Side-chain changes in a nanobody designed against UPF0102 protein C4574_04630

Target sequence: MADGNAGAGRRGERIAAEYLELAGCAVIGRNVRAGHLEIDLVVRDGPCVAFVEVKLRRGDRFGGALESVHPGQLRRLRQAAGRYLAGAPEARGAREYRFDLVALDLDPAGRGMVLRHLRGIG

Starting nanobody: QVQLQESGGGLVQAGGSLRLSCTYSGQNGRVQPTGWFRQAPGKERETVATIDGSGSTRQYADAVKGRFTISRDNAKDTVYLEMNSLKPEDTAVYYCASIPEYQKRGDILNWGQGTQVTVSS

This is the structural model for those sequences.
């Protein structure tokens, strides 16, 4: 049963976090606020800190969530990451950082989902 | 398609030990990263431990470090969670999950059905 956009967004972020942990990342932040900006997930992947945007779309078009990534969204993610790094001691010791997208495409019934993880989108 | 089955749960006194097993079918010689997760009543599911396909990279939640060990035997298509020094707060349904070899419409991860662990005082 669909719970609306807010419920689907939180479910999508939980699924992304579980996937990233299984893929070998450690989730070090969820819904991290940096001023008025918000980062969906922050993960440690070995020596790298990844700032992750999670995009969820209902529909079965190929590439739906990936096609909704805009330059303005990447700019906001960079701004939020910059503010996070300035204020967060837990990011110290990272030798590099990157921006990732986890795109989730739900079928209209909400029973099926395809996940794509794009590393280094910025 | 890979199917996962958990076993080894049960009732144990605090300080006791259990070993959980997660057995695959349909893996076809390819090994996938696998994790143990748990969910206590009224709480959200949480990650307990993860292991990569070779078994060389392992991660643990802070609450279980030093007490739990994840391992795998790829000849038996099985991932284990050895749980020592169990505490009542470890009481939960434990699930194993893996990243599927390929994705199609359906669940993003392959989940087992779960095994109950109950730790009494």

The site joined a target helix, carrying Glu18, Tyr19, Glu21 and Leu22, to a strand running from Met113 to Arg116. The nanobody's framework and CDR2 met the helix and the loop after it, while CDR3 touched both helix and strand. Numbering runs sequentially along each chain, without an antibody scheme. All structures and effects here came from computational predictions, and none was measured.

1. The candidate containing glutamate in place of Pro33, asparagine in place of Thr34 and methionine in place of Lys104 was predicted to bind far more loosely than the start. No reliable complex emerged. Both original CDR1 residues had grazed the target's Leu22, so polar groups may have suited that greasy spot poorly, though no substitution was isolated.

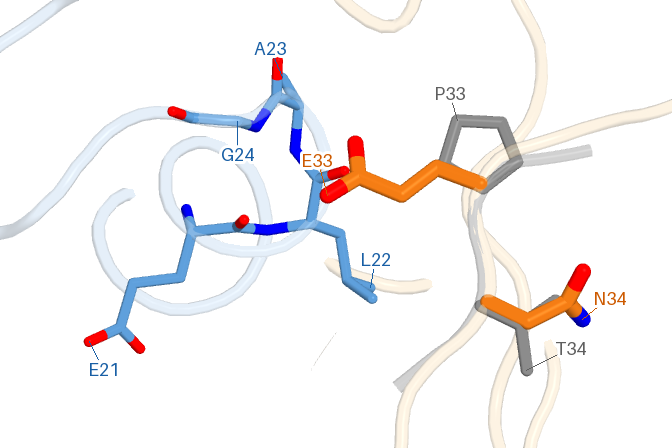
Glu33 and Asn34 overlaid on the earlier pose near target Leu22, with old side chains gray, new ones orange and target residues blue. Dashes in these pictures mark polar contacts in a single prediction; the text counts only contacts that most of the models share.

2. Isoleucine in place of Leu109 was predicted to stabilize binding. Both side chains packed against the target's Glu18, Tyr19 and Leu22, while the binder's Ile108 lost contact with target Val114. Branching nearer the backbone may have fitted the helix better, but the contacts alone did not explain the gain. This became the best design so far.

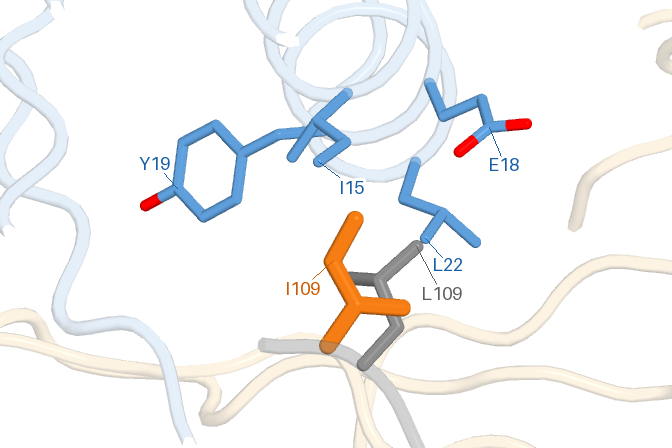
Isoleucine in place of Leu109, beside target Glu18, Tyr19 and Leu22.

3. With glutamine in place of Asp52, serine in place of Pro100 and valine in place of Asp107, predicted engagement improved again. Gln52 gained a hydrogen bond to the backbone of target Leu22, while position 100 still had no lasting contact. Val107 kept the backbone hydrogen bond to target Leu115 and added packing against it and Tyr19, plausibly suiting those hydrophobic neighbors better than a carboxylate. The binder's Tyr102 also reached the target's Asp107 and Val114, although its Ile108 left target Met113. The credit could not be divided, and all three substitutions were carried forward.

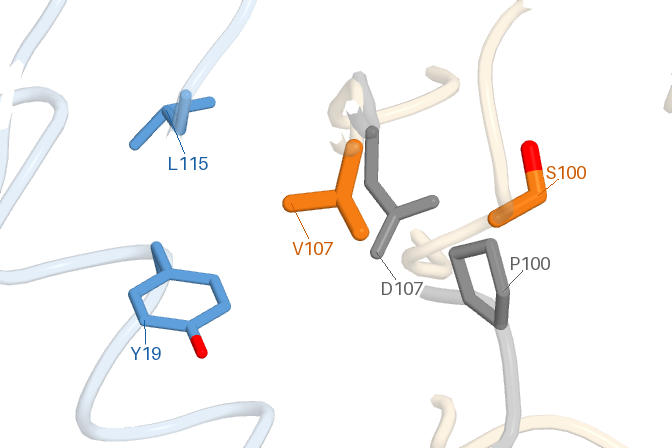
Valine in place of Asp107 and serine in place of Pro100, with target Tyr19 and Leu115.

4. Compared with the best design so far, the binder carrying leucine in place of Pro33, leucine in place of Ile99 and proline in place of Gly106 showed a large predicted loss of affinity. It found no dependable pose. Ile99 had covered the target's Tyr19, Leu22 and Ala23, and Gly106 had skirted the strand. Reshaping that packing or stiffening CDR3 could each have been responsible.

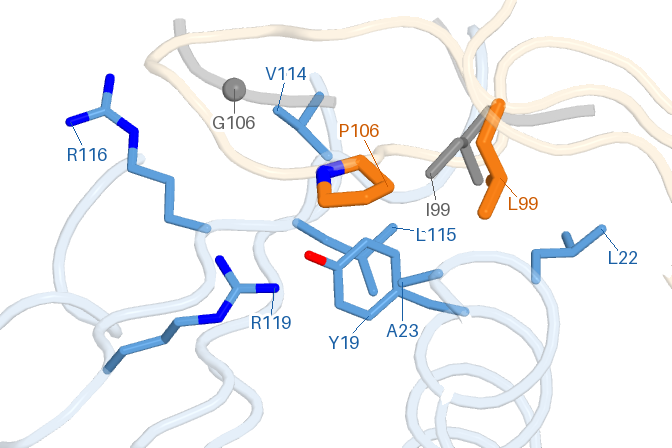
Leu99 and Pro106 overlaid on the earlier pose, with target Tyr19, Leu22 and Val114 to Arg116.

5. The sequence containing leucine in place of Ile108 was predicted to bind about as tightly as the best design so far. Either isomer rested on the target's Val114, and the binder's Ile109 traded contact with target Leu22 for Leu115. Ile108 stayed.

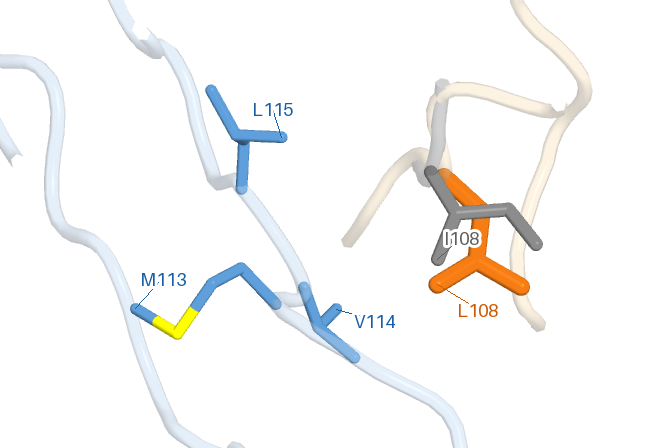
Leucine in place of Ile108, beside target Met113, Val114 and Leu115.

6. Arginine in place of Thr57 came out neutral for predicted binding. Threonine had made no stable contact, whereas arginine lay against target Gly24, hydrogen-bonded to its backbone and formed a salt bridge with target Asp45. The cost of desolvating and ordering a long, charged side chain may have cancelled those gains. It was not kept.

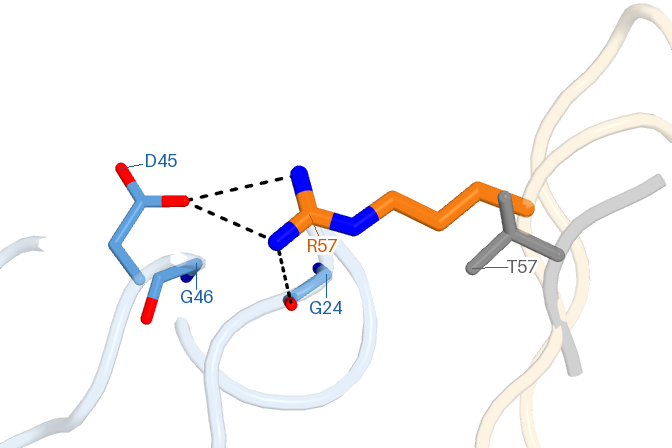
Arginine in place of Thr57, with target Gly24 and Asp45.

7. Valine in place of Thr34 left predicted engagement comparable and was not adopted. These similarly shaped residues both just brushed the target's Leu22, suggesting that the hydroxyl mattered little. The binder's Thr50 and Ile99 lost contact with target Leu22 and Ala23, respectively, at no evident cost.

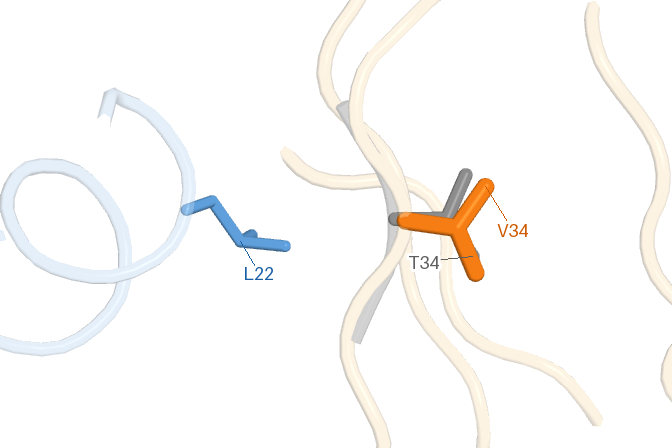
Valine in place of Thr34, near target Leu22.

8. The binder carrying valine in place of Thr34, glutamate in place of Gly35 and phenylalanine in place of Ile109 lost much of its predicted affinity. No convincing complex formed. Since the valine had been harmless alone, suspicion fell on a charge near the target's Leu22, a bulky ring against the helix, or both.

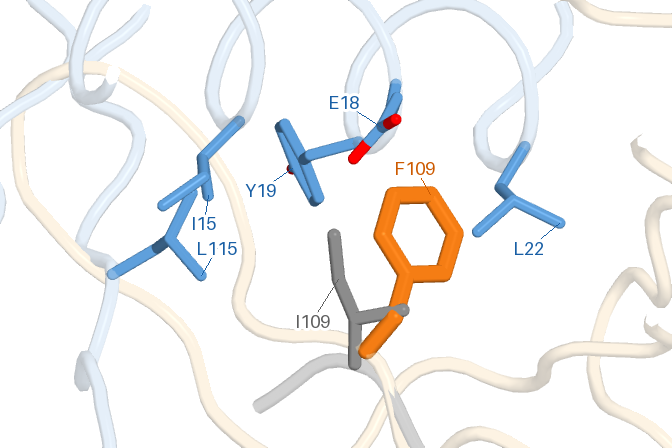
Phe109 overlaid on the earlier pose, with target Glu18, Tyr19 and Leu22.

9. The candidate containing methionine in place of Ile108 was predicted to bind with essentially unchanged tightness. The longer chain extended from the target's Val114 to its Arg111, Gly112 and Met113. Touching more of this surface apparently added little, and isoleucine remained.

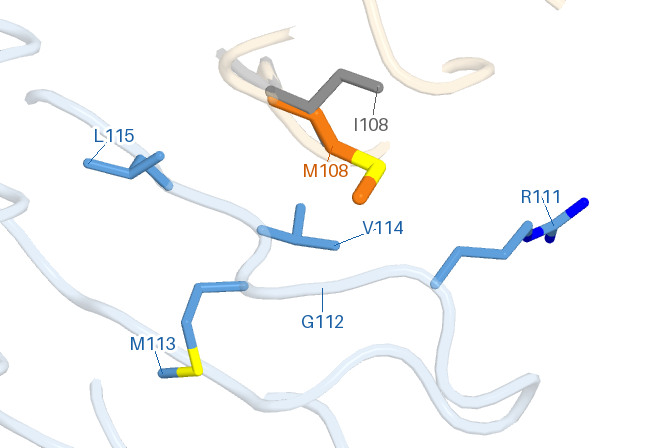
Methionine in place of Ile108, along target Arg111 to Leu115.

10. Glutamine in place of Tyr102, tyrosine in place of Arg105 and threonine in place of Ile109 were together predicted to destabilize binding. Gln102 gave up the hydrogen bond to target Asp107 and the packing on it and Val114. Tyr105 retained a backbone hydrogen bond to target Arg116 and added packing there. The smaller, polar Thr109 left target Glu18 and only skimmed Tyr19 and Leu22. Thinner coverage of the helix was a plausible but unproven cause, and the set was dropped.

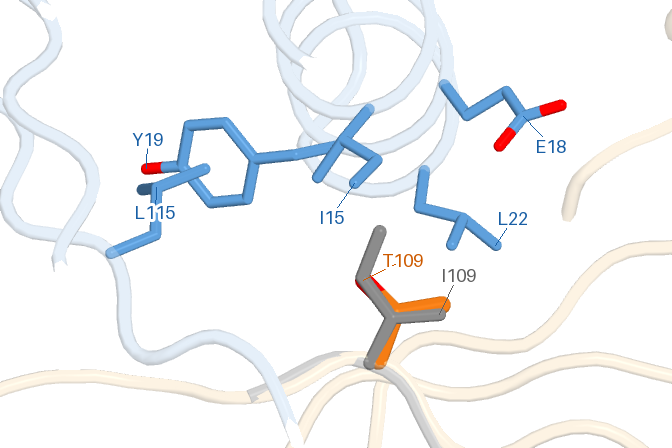
Threonine in place of Ile109, facing target Glu18, Tyr19 and Leu22.

11. With tryptophan in place of Ile108, predicted engagement matched the best design so far. The ring kept the contact with target Val114 and reached target Asp107, while the binder's Tyr102 picked up target Phe62. The position evidently had room for bulk without rewarding it, so nothing was carried forward.

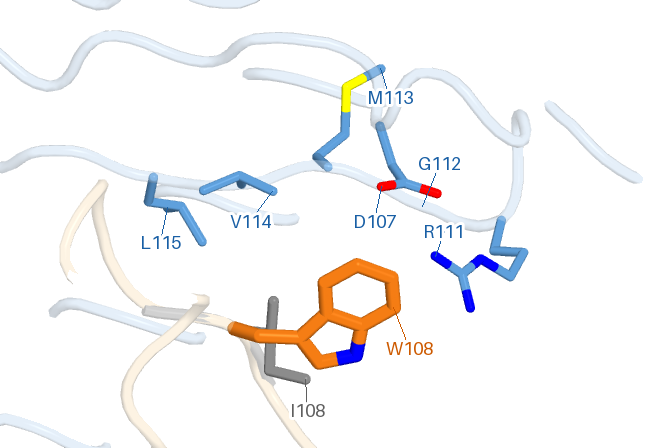
Tryptophan in place of Ile108, with target Asp107 and Val114.

12. Against the best design so far, the binder carrying only glutamate in place of Gly35 showed a severe predicted loss of affinity. No trustworthy pose remained. Glycine had sat at the edge of contact with the target's Leu22, where a carboxylate would probably be crowded, poorly solvated and near the helix's own glutamates. This substitution was enough to account for candidate 8, leaving the effect of Phe109 unknown.

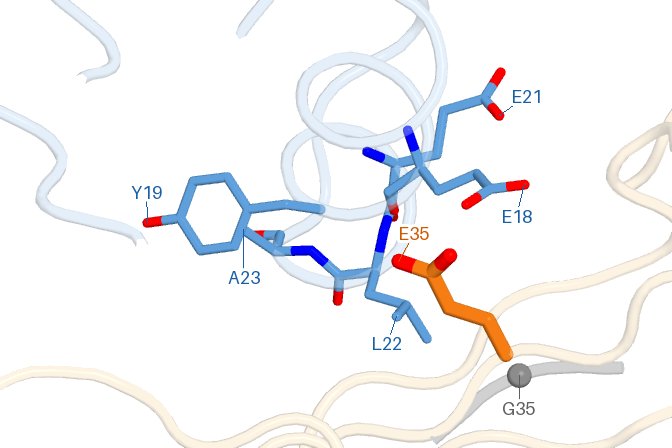
Glu35 overlaid on the earlier pose, near target Glu18, Glu21 and Leu22.

13. The sequence containing leucine in place of Gln59, isoleucine in place of Tyr102 and threonine in place of Arg105 was predicted to bind about equally well. Leu59 swapped a hydrogen bond to target Gly24 for packing. Ile102 held target Val114 but lost Asp107, and Thr105 still hydrogen-bonded to target Arg116. The binder's Thr50 gained a bond to the backbone of target Glu21, so gains may have offset losses. None was retained.

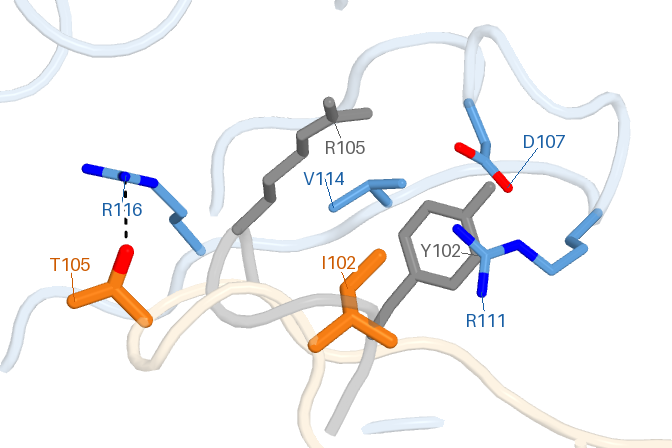
Isoleucine in place of Tyr102 and threonine in place of Arg105, with target Asp107, Val114 and Arg116.

14. Phenylalanine in place of Gln59 was neutral in the prediction and was set aside. The hydrogen bond to the backbone of target Gly24 disappeared with no lasting contact to replace it, which suggested that the bond contributed little.

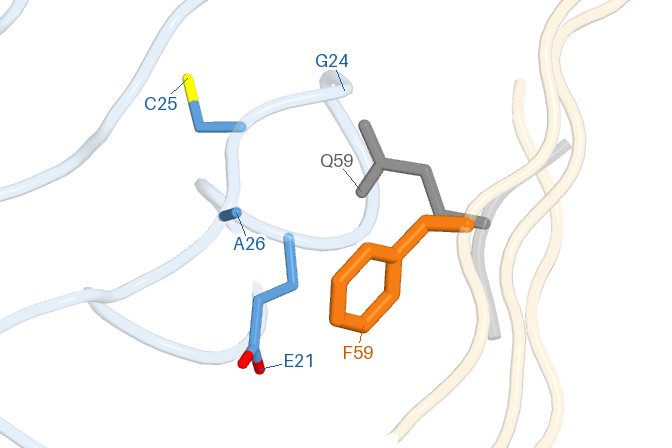
Phenylalanine in place of Gln59, near target Glu21 and Gly24.

15. Phenylalanine in place of Pro33 had little effect on predicted engagement. Where proline had only grazed target Leu22, the ring packed against it and Ala23. The binder's Gln52 and Ala97 gained packing nearby, while its Gln59 lost the bond to target Gly24. Bulk at position 33 thus seemed an unlikely explanation for candidate 4. Proline stayed.

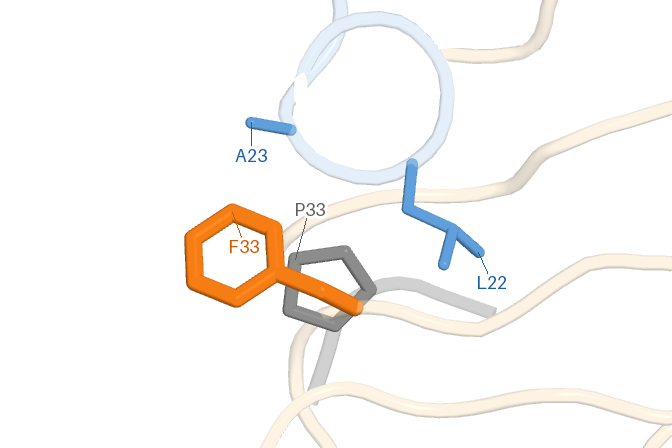
Phenylalanine in place of Pro33, beside target Leu22 and Ala23.

16. The binder carrying aspartate in place of Tyr102, arginine in place of Gly106 and valine in place of Ile108 showed no real change in predicted affinity. Asp102 lost the tyrosine's contacts, and Val108 only brushed the strand. Arg106 packed on target Val114 and Arg116, despite sharing the latter's charge. The binder's Ile109 also slipped off target Glu18 and Leu22. The contacts did not explain why these losses cost so little, and the set was not kept.

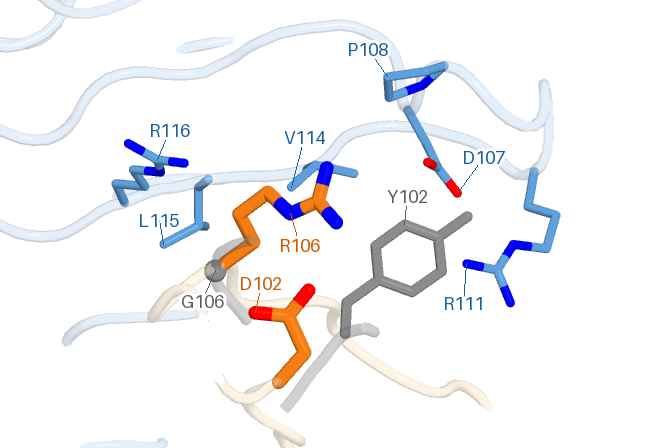
Arginine in place of Gly106 and aspartate in place of Tyr102, with target Asp107, Val114 and Arg116.

Candidate 3 was the best overall, combining Gln52, Ser100, Val107 and Ile109. It had a confidently modelled interface and was predicted to bind far better than the start.

Final nanobody: QVQLQESGGGLVQAGGSLRLSCTYSGQNGRVQPTGWFRQAPGKERETVATIQGSGSTRQYADAVKGRFTISRDNAKDTVYLEMNSLKPEDTAVYYCASISEYQKRGVIINWGQGTQVTVSS

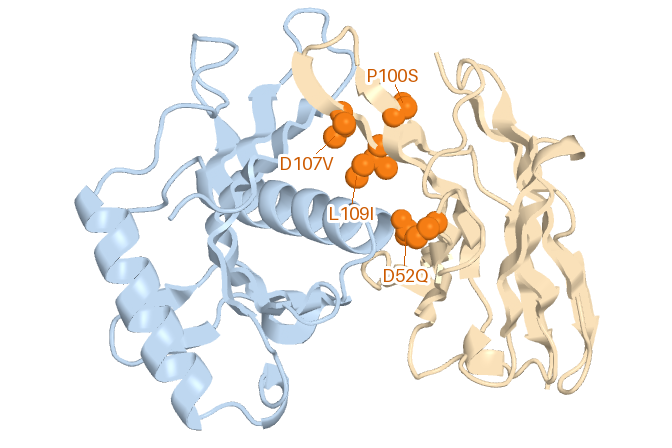
The final complex, with the target pale blue, the binder pale orange and side chains differing from the start as orange spheres.

The predictions favored hydrophobic coverage of the target's Tyr19 and Leu22. On the binder, that meant isoleucine at 109, preferred over leucine, alongside Ile99, Phe37 and Thr50. Val107, which bridged helix and strand, and Gln52, which bonded to the target backbone, were favored as part of a group. The framework's Arg45, Trp111 and Thr47 met the target's Glu18 and Glu21, though they were never varied.

Binder position 108 accepted hydrophobic residues of several sizes, and positions 57, 59, 102 and 105 tolerated different chemistry without a predicted gain. The clearest thing to avoid was glutamate at binder position 35. Polar replacements at 33, 34 and 109, leucine at 99 and proline at 106 deserved caution, but appeared only in combinations.